The target was the large ribosomal subunit protein uL29 from Pseudomonadota, possibly one domain of it. Every structure and ranking here was computed rather than measured, so whether any of these antibodies binds is unknown.

Target sequence: MKASELRGKDAAGLNQELSELLKAQFSLRMQKATQQLQNTSQLKKVRKDIARVQTVLTQKANAK

Starting antibody, VH then VL: VH: QVQLQQPGAELVMPGASVKLSCKASGYTFTDYFMHWVKQRPGEGLEWIGEIFPNGSNKNDNQKFKGKATLTVDKSSSTAYMQLSSLTSEDSAVYYCARGDNDDYEIISMVYWGQGTSVTVSS VL: DIQMTQSPSSLSASLGGKVTITCKASQDIDKELAWYQHKPGKGPRLLIHYSSKLQPGIPSRFSGSGSGRDYSFSISNLEPVDIATYYCLQEHGDDTFGAGTKLELK

Predicted complex (target, then binder):
Amino acid sequence: MKASELRGKDAAGLNQELSELLKAQFSLRMQKATQQLQNTSQLKKVRKDIARVQTVLTQKANAK
Amino acid sequence: QVQLQQPGAELVMPGASVKLSCKASGYTFTDYFMHWVKQRPGEGLEWIGEIFPNGSNKNDNQKFKGKATLTVDKSSSTAYMQLSSLTSEDSAVYYCARGDNDDYEIISMVYWGQGTSVTVSS
Amino acid sequence: DIQMTQSPSSLSASLGGKVTITCKASQDIDKELAWYQHKPGKGPRLLIHYSSKLQPGIPSRFSGSGSGRDYSFSISNLEPVDIATYYCLQEHGDDTFGAGTKLELK
Repeated sequence: MKASELRGKDAAGLNQELSELLKAQFSLRMQKATQQLQNTSQLKKVRKDIARVQTVLTQKANAK
Repeated sequence: QVQLQQPGAELVMPGASVKLSCKASGYTFTDYFMHWVKQRPGEGLEWIGEIFPNGSNKNDNQKFKGKATLTVDKSSSTAYMQLSSLTSEDSAVYYCARGDNDDYEIISMVYWGQGTSVTVSS
Repeated sequence: DIQMTQSPSSLSASLGGKVTITCKASQDIDKELAWYQHKPGKGPRLLIHYSSKLQPGIPSRFSGSGSGRDYSFSISNLEPVDIATYYCLQEHGDDTFGAGTKLELK
């Protein structure tokens, strides 16, 4: 997921992306806790994408 | 501009603990991961772990479990790393570094502190 | 954990020359690899991310390539300011540095 693509979205679109990423993170954490997660790098990718969306949201709020 | 300010040196006794600080400025502290990296004299860089200040404590290198504890103080924009039960193996330079979410594929540590030299002396 | 095997451990090269450093990962890391320059007394400097993408402000004489498990980094037209230790960093899983390559001038 690219920061430039995220910057092209409005706040509503960004919050939708964040909601989807948080759902994915919860699912992956559940899979890890039950030893069903085969590729733990997915947790890192989701963790970084969440941070990226949050960063863009903050940058948009500060640019006003 | 992004700045990460670390104390230059710490002299500590074996068996003690030390809490290293990394004061961030020039950006929104809670929106970026903070990393910690170790370098012993004459050796390479070694990743210790990362913390996302606006969330629960995060991902550590298993090698440092029980040795390094990462925390933040959001109100002062400061990241901390506590090193416990110090031995000579802990004598090193410790860097803090901020990840970058601004470009699409940058997940890398872009901004670095100058490092704190920890000396564990008998 | 993903292990990185960096070669060589040291290099001696002439001004104006070219050097190449390699890193091999223990598994496919999908180009999620960075190259750092480190000089004593300073924090490391990010040169290249995502295997081949040059950071803003980094001269084009630095380059990187690779995919899968095999990655390389080159410096052409060597200058005295390039004397440093260079590290690869895999970012696919929990971060792991290569052992480093110390570059010296002849």

The site lay mostly on one long target helix, from T40 to Q59, with A3, R7 and part of a neighboring helix (Q25, R29, K32) beside it. It was strongly basic: K44, R47, K48 and R52 lined the long helix, and A51 offered a small nonpolar patch among them. In the starting model, VH E50 formed a salt bridge with R47 and K48, VL D95 paired with K44, and VH F33 and F52 lay against A51. Antibody residues are numbered sequentially along each chain.

## VL E91Y

The first variant replaced E91, in CDR-L3, with tyrosine. E91 had reached the target through its backbone, which hydrogen-bonded to K44.

The substitution ranked level with the start in silico, so the starting design remained the running best. Y91 kept the backbone bond to K44 and added one to K48, while VH F33 and E50 lost their contacts with K48. A bond made by the backbone doesn't depend on the side chain, which may be why so little changed.

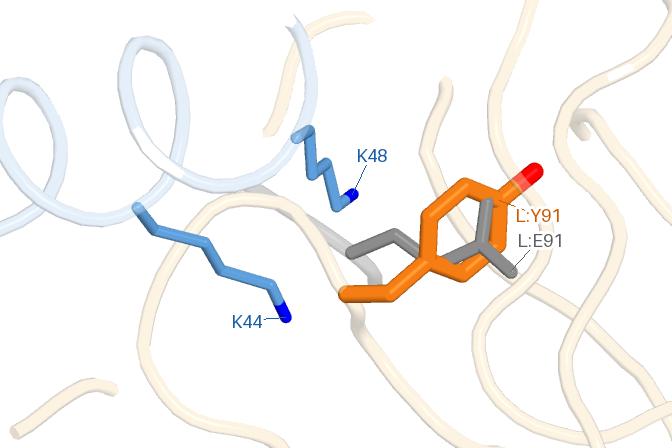
Close-up of VL E91Y, with the old side chain in gray, the new one in orange and target residues K44 and K48 in blue. Each close-up shows one of several predicted models, with close polar atoms joined by dashes; only those that persist from model to model count as bonds in the text.

## VL G93S

G93, also in CDR-L3, had no side chain to offer and met the target only through a backbone hydrogen bond to K44. This variant made it serine.

By the model, it was far more likely to bind, and it became the running best. S93 kept the backbone bond to K44 and added a hydrogen bond to T40. The likely reason is that a small hydroxyl supplied a polar contact that glycine could not.

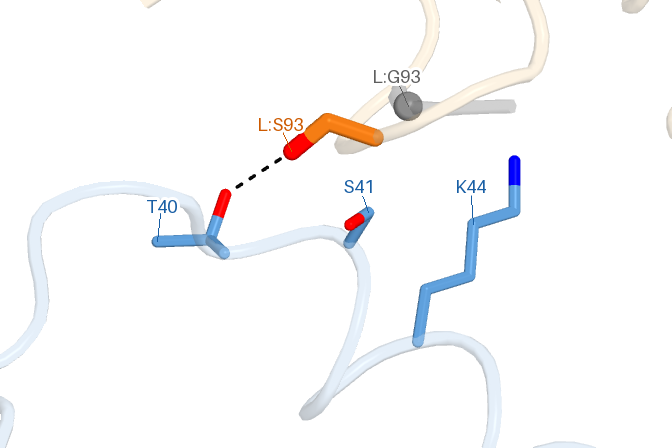
Close-up of VL G93S with target residues T40, S41 and K44.

## VH N101D

N101 sits in CDR-H3. In the running best, its side chain hydrogen-bonded to the backbone of K48 and its own backbone bonded to R52. The variant put aspartate there.

It was a poorer predicted binder, and the running best stood. D101 did form a salt bridge with R52, but both of asparagine's hydrogen bonds went, as did the salt bridge between VL D94 and R47. The new charge pair probably did not repay those losses.

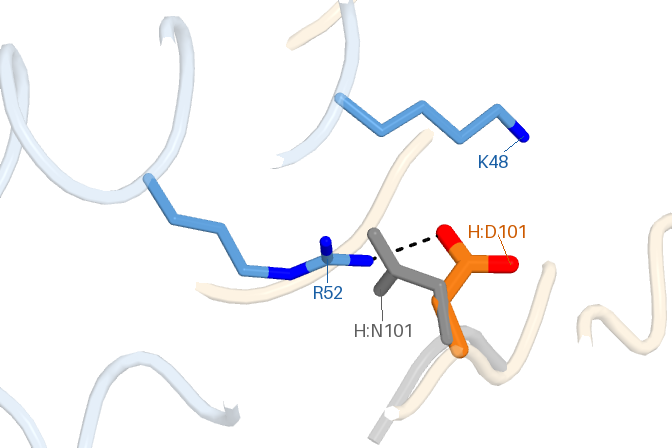
Close-up of VH N101D, the old binder laid onto the new pose, with target residues K48 and R52.

## VH N57T

In CDR-H2, N57 lay against R47 and hydrogen-bonded through its side chain to that residue's backbone. Threonine took its place.

The model saw no real difference, and the running best was kept. T57 still rested against R47 but lost the hydrogen bond, and VL S93 lost its bond to T40. The contacts don't explain why these losses cost nothing.

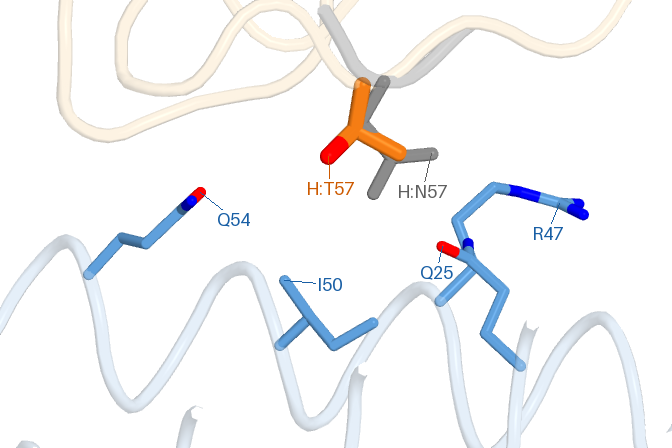
Close-up of VH N57T with target residues Q25, R47, I50 and Q54.

## VH N101V

This variant returned to N101, still bonded to K48 and R52 in the running best, and tried valine.

It underperformed in silico and was not carried forward. V101 lay against R52 but made neither of the old hydrogen bonds. Aspartate and valine have little in common except that neither is asparagine, so the loss of its polar amide is a plausible shared cause.

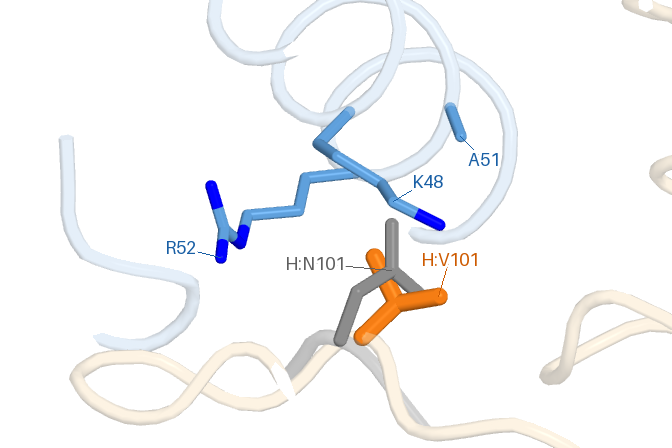
Close-up of VH N101V with target residues K48, A51 and R52.

## VH D31E with Y104N

Two substitutions came together. D31, in CDR-H1, touched T55 and hydrogen-bonded to it through its backbone; it became glutamate. Y104, in CDR-H3, lay against M1 and K2; it became asparagine.

The pair was predicted to strengthen binding and became the running best. E31 stayed against T55 and gained a hydrogen bond to Q59, perhaps because glutamate is one carbon longer. N104 had no steady contact with the target. The two changes were never separated, so neither can claim the gain.

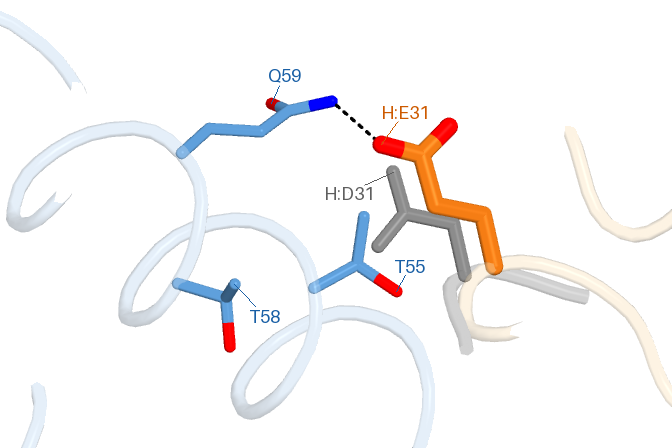
Close-up of VH D31E with target residues T55, T58 and Q59.

## VH N57M with D102L

This variant also carried two substitutions. N57 again started with its contact and hydrogen bond to R47, and became methionine. D102, in CDR-H3, had no steady contact in the running best, and became leucine.

Together they outperformed the running best in silico and replaced it. M57 spread over R47, I50 and A51, while L102 settled against A51 and R52 and made a backbone hydrogen bond to R52. Added nonpolar surface around A51 may have helped, though the shares of the two residues are unknown.

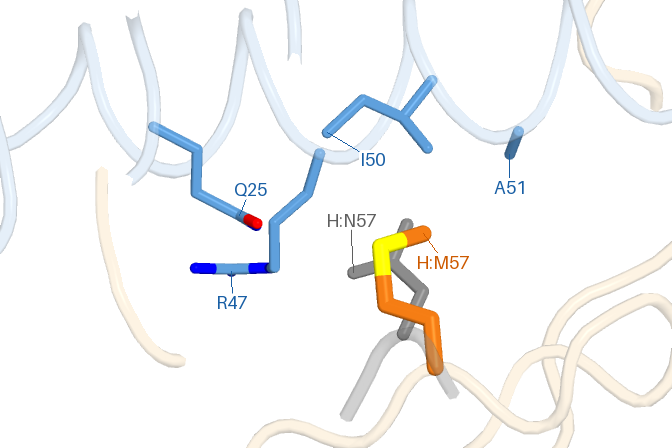
Close-up of VH N57M with target residues Q25, R47, I50 and A51.

## VH F52L with L102T

F52, in CDR-H2, lay against A51 and was changed to leucine. L102, newly in place against A51 and R52, was changed to threonine.

The double variant ranked far worse, and the running best stayed. The modelled pose shifted: L52 made only slight contact with I50 and Q54, and T102 little more than grazed T55. Both changes removed nonpolar bulk near A51, a probable cause, but this variant alone can't say which mattered more.

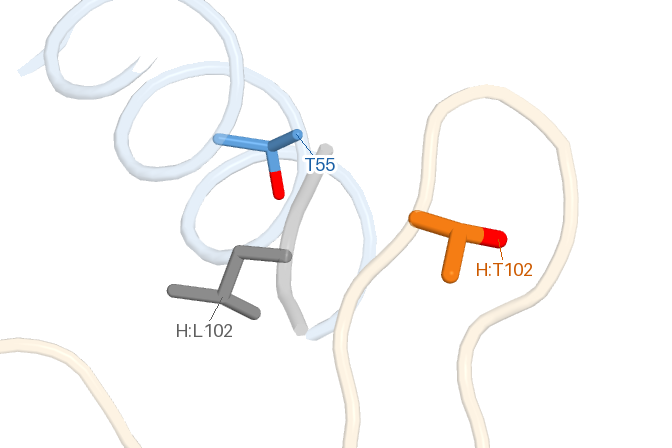
Close-up of VH L102T, the old binder laid onto the new pose, with target residue T55.

## VH N54H with N59D

Both positions are in CDR-H2. N54 hydrogen-bonded to T58 and, through its side chain, to the backbone of Q54; it became histidine. N59 lay against R47 and became aspartate.

The pair came out even with the running best, which was retained. H54 kept the bond to T58 and rested against Q54. D59 had no steady contact, despite the basic residues nearby. Histidine can also hydrogen-bond, which may explain why position 54 tolerated it.

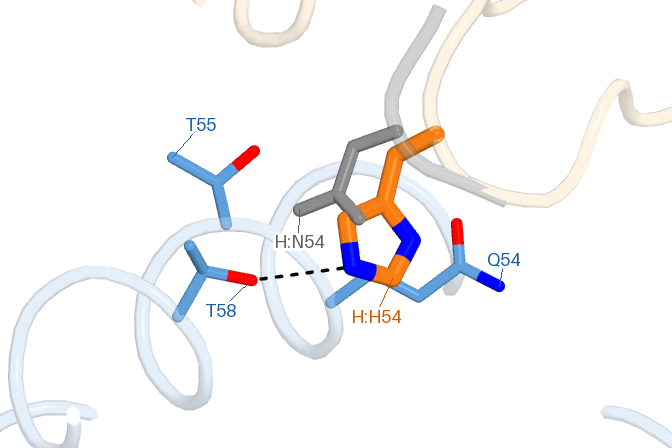
Close-up of VH N54H with target residues Q54, T55 and T58.

## VH F33A

F33, in CDR-H1, lay against K48 and A51. Alanine cut it back to a single methyl group.

The variant was much less likely to bind, by the model, and was dropped. The prediction no longer placed the antibody on the target with any confidence, so there were no new contacts to read. Losing a large aromatic side chain from the middle of the interface is the likely reason.

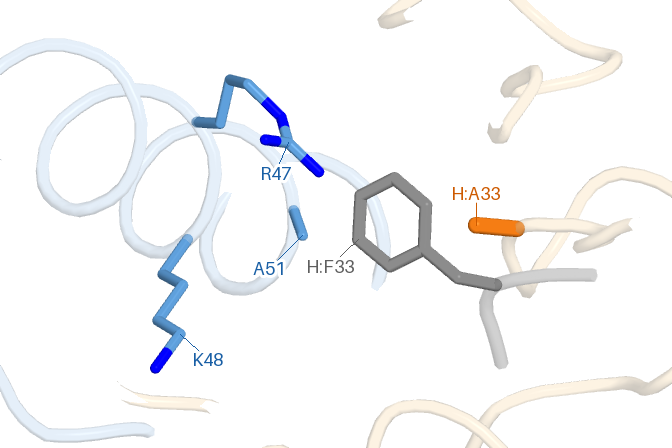
Close-up of VH F33A with target residues R47, K48 and A51.

## VH L102D with VL S93G

L102, against A51 and R52, became aspartate. In the same variant, VL S93, which touched and hydrogen-bonded to T40, went back to glycine.

This combination was predicted to weaken binding, and the running best was unchanged. D102 made only passing contact with R52, and G93 kept just its backbone bond to K44. Each change gave up contacts, so the blame can't be divided, though the result agrees with the earlier gain from serine at 93.

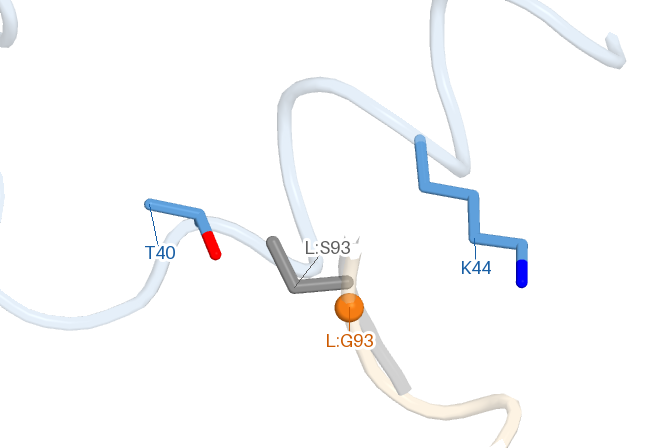
Close-up of VL S93G with target residues T40 and K44.

## VH N54D

N54 was tested again, this time alone and as aspartate. Its bonds to T58 and the backbone of Q54 were both in place beforehand.

The substitution ranked worse, and the running best held. D54 made only slight contact with Q54 and lost T58. Elsewhere, D103 lost its salt bridge with R7 and L102 its contact with A51. Aspartate lacks asparagine's amide, a likely factor in the lost bonds.

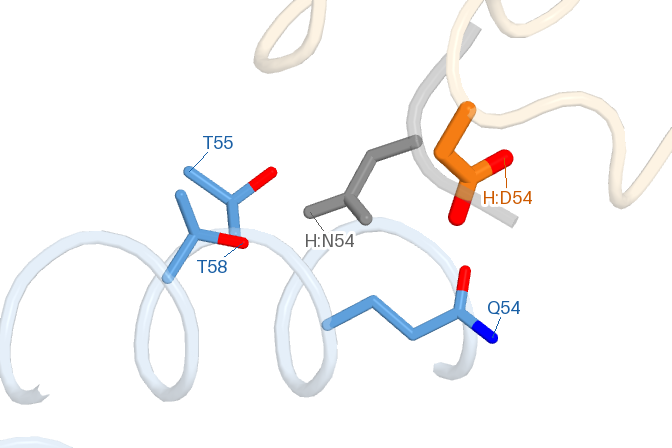
Close-up of VH N54D with target residues Q54, T55 and T58.

## VH G55S

G55, next along CDR-H2, made only slight contact with Q54. The variant gave it serine's short hydroxyl side chain.

It was a better predicted binder and became the running best. S55 hydrogen-bonded to Q54, while neighboring N54 gave up its bond to that residue's backbone but kept T58. As at VL 93, a small polar group in place of glycine probably added a useful contact.

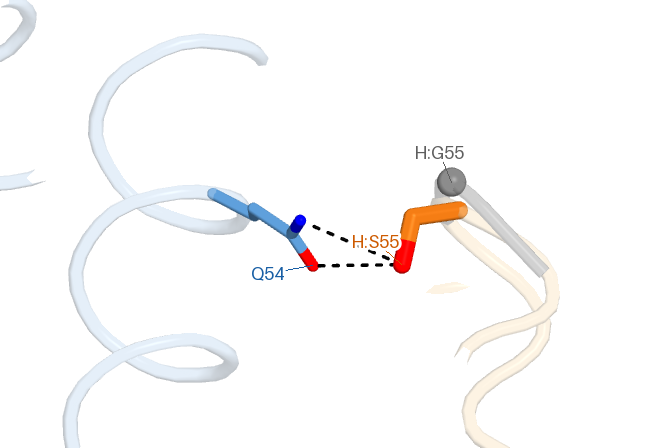
Close-up of VH G55S with target residue Q54.

## VH N54H with D103F

N54, now resting against Q54 and bonded to T58, became histidine. D103, in CDR-H3, held a salt bridge with R7 and became phenylalanine.

The model ranked this pair on a par with the running best, which stayed. H54 kept both contacts and added a hydrogen bond to the backbone of Q54. F103 lost the salt bridge but lay against K2, A3 and R52, so nonpolar contact may have offset the lost charge pair.

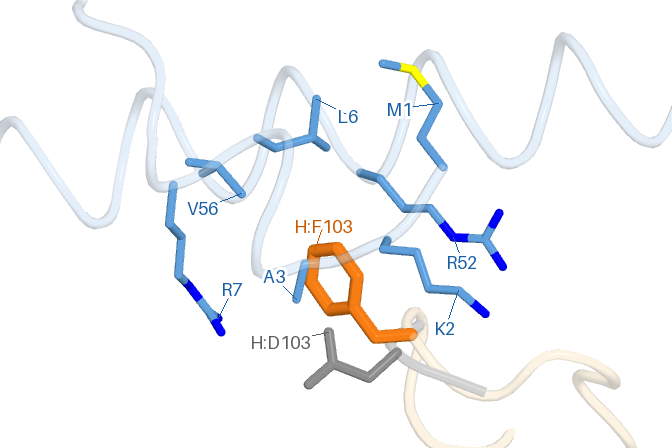
Close-up of VH D103F with target residues M1, K2, A3, L6, R7, R52 and V56.

## VH F52G

F52, still against A51, was replaced on its own by glycine.

Predicted binding fell sharply, and the substitution was rejected. G52 made only faint contact with A51, and E31 lost both T55 and Q59. With no side chain at 52, the aromatic contact with A51 was gone, which probably explains much of the drop.

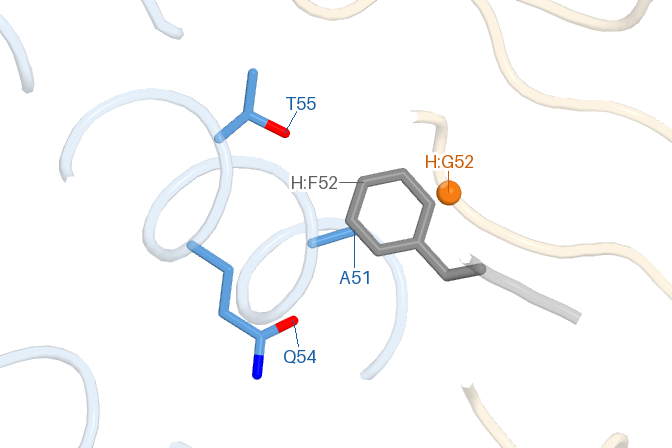
Close-up of VH F52G with target residues A51, Q54 and T55.

## The final design

The overall best was the G55S variant, which also carried VL G93S and VH D31E, Y104N, N57M and D102L. It ranked far better than the start in silico, with a confidently predicted interface.

Final antibody, VH then VL: VH: QVQLQQPGAELVMPGASVKLSCKASGYTFTEYFMHWVKQRPGEGLEWIGEIFPNSSMKNDNQKFKGKATLTVDKSSSTAYMQLSSLTSEDSAVYYCARGDNLDNEIISMVYWGQGTSVTVSS VL: DIQMTQSPSSLSASLGGKVTITCKASQDIDKELAWYQHKPGKGPRLLIHYSSKLQPGIPSRFSGSGSGRDYSFSISNLEPVDIATYYCLQEHSDDTFGAGTKLELK

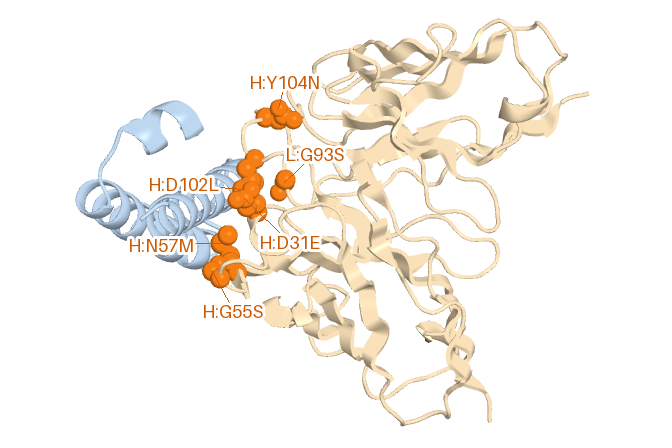
The whole final complex, target in pale blue and binder in pale orange, with side chains that differ from the start as orange spheres.

## What this target wants from a binder

The predictions favored an aromatic core over A51. VH F33 and F52 mattered most: cutting either back alone ranked far worse. Nonpolar side chains at VH 57 and 102 appeared to extend that core, but methionine and leucine arrived together, and the poor results for threonine and aspartate at 102 came in double variants.

Around the core, small polar groups did well. Serine at VL 93, facing T40, and at VH 55, facing Q54, each improved the ranking alone. Asparagine was favored at VH 101 over aspartate or valine. At VH 54, asparagine outranked aspartate, while histidine was tolerated in two pairs. Glutamate at VH 31 looked useful, though it was tested only alongside Y104N.

The basic helix also met acids: VH E50 and VL D94 at R47, and VL D95 at K44. These were never varied, so their worth is untested. More negative charge was no sure gain, since aspartate at VH 101 or 54 ranked worse even on this basic surface. The predictions advise against trimming the aromatics or trading well-placed amides for acids.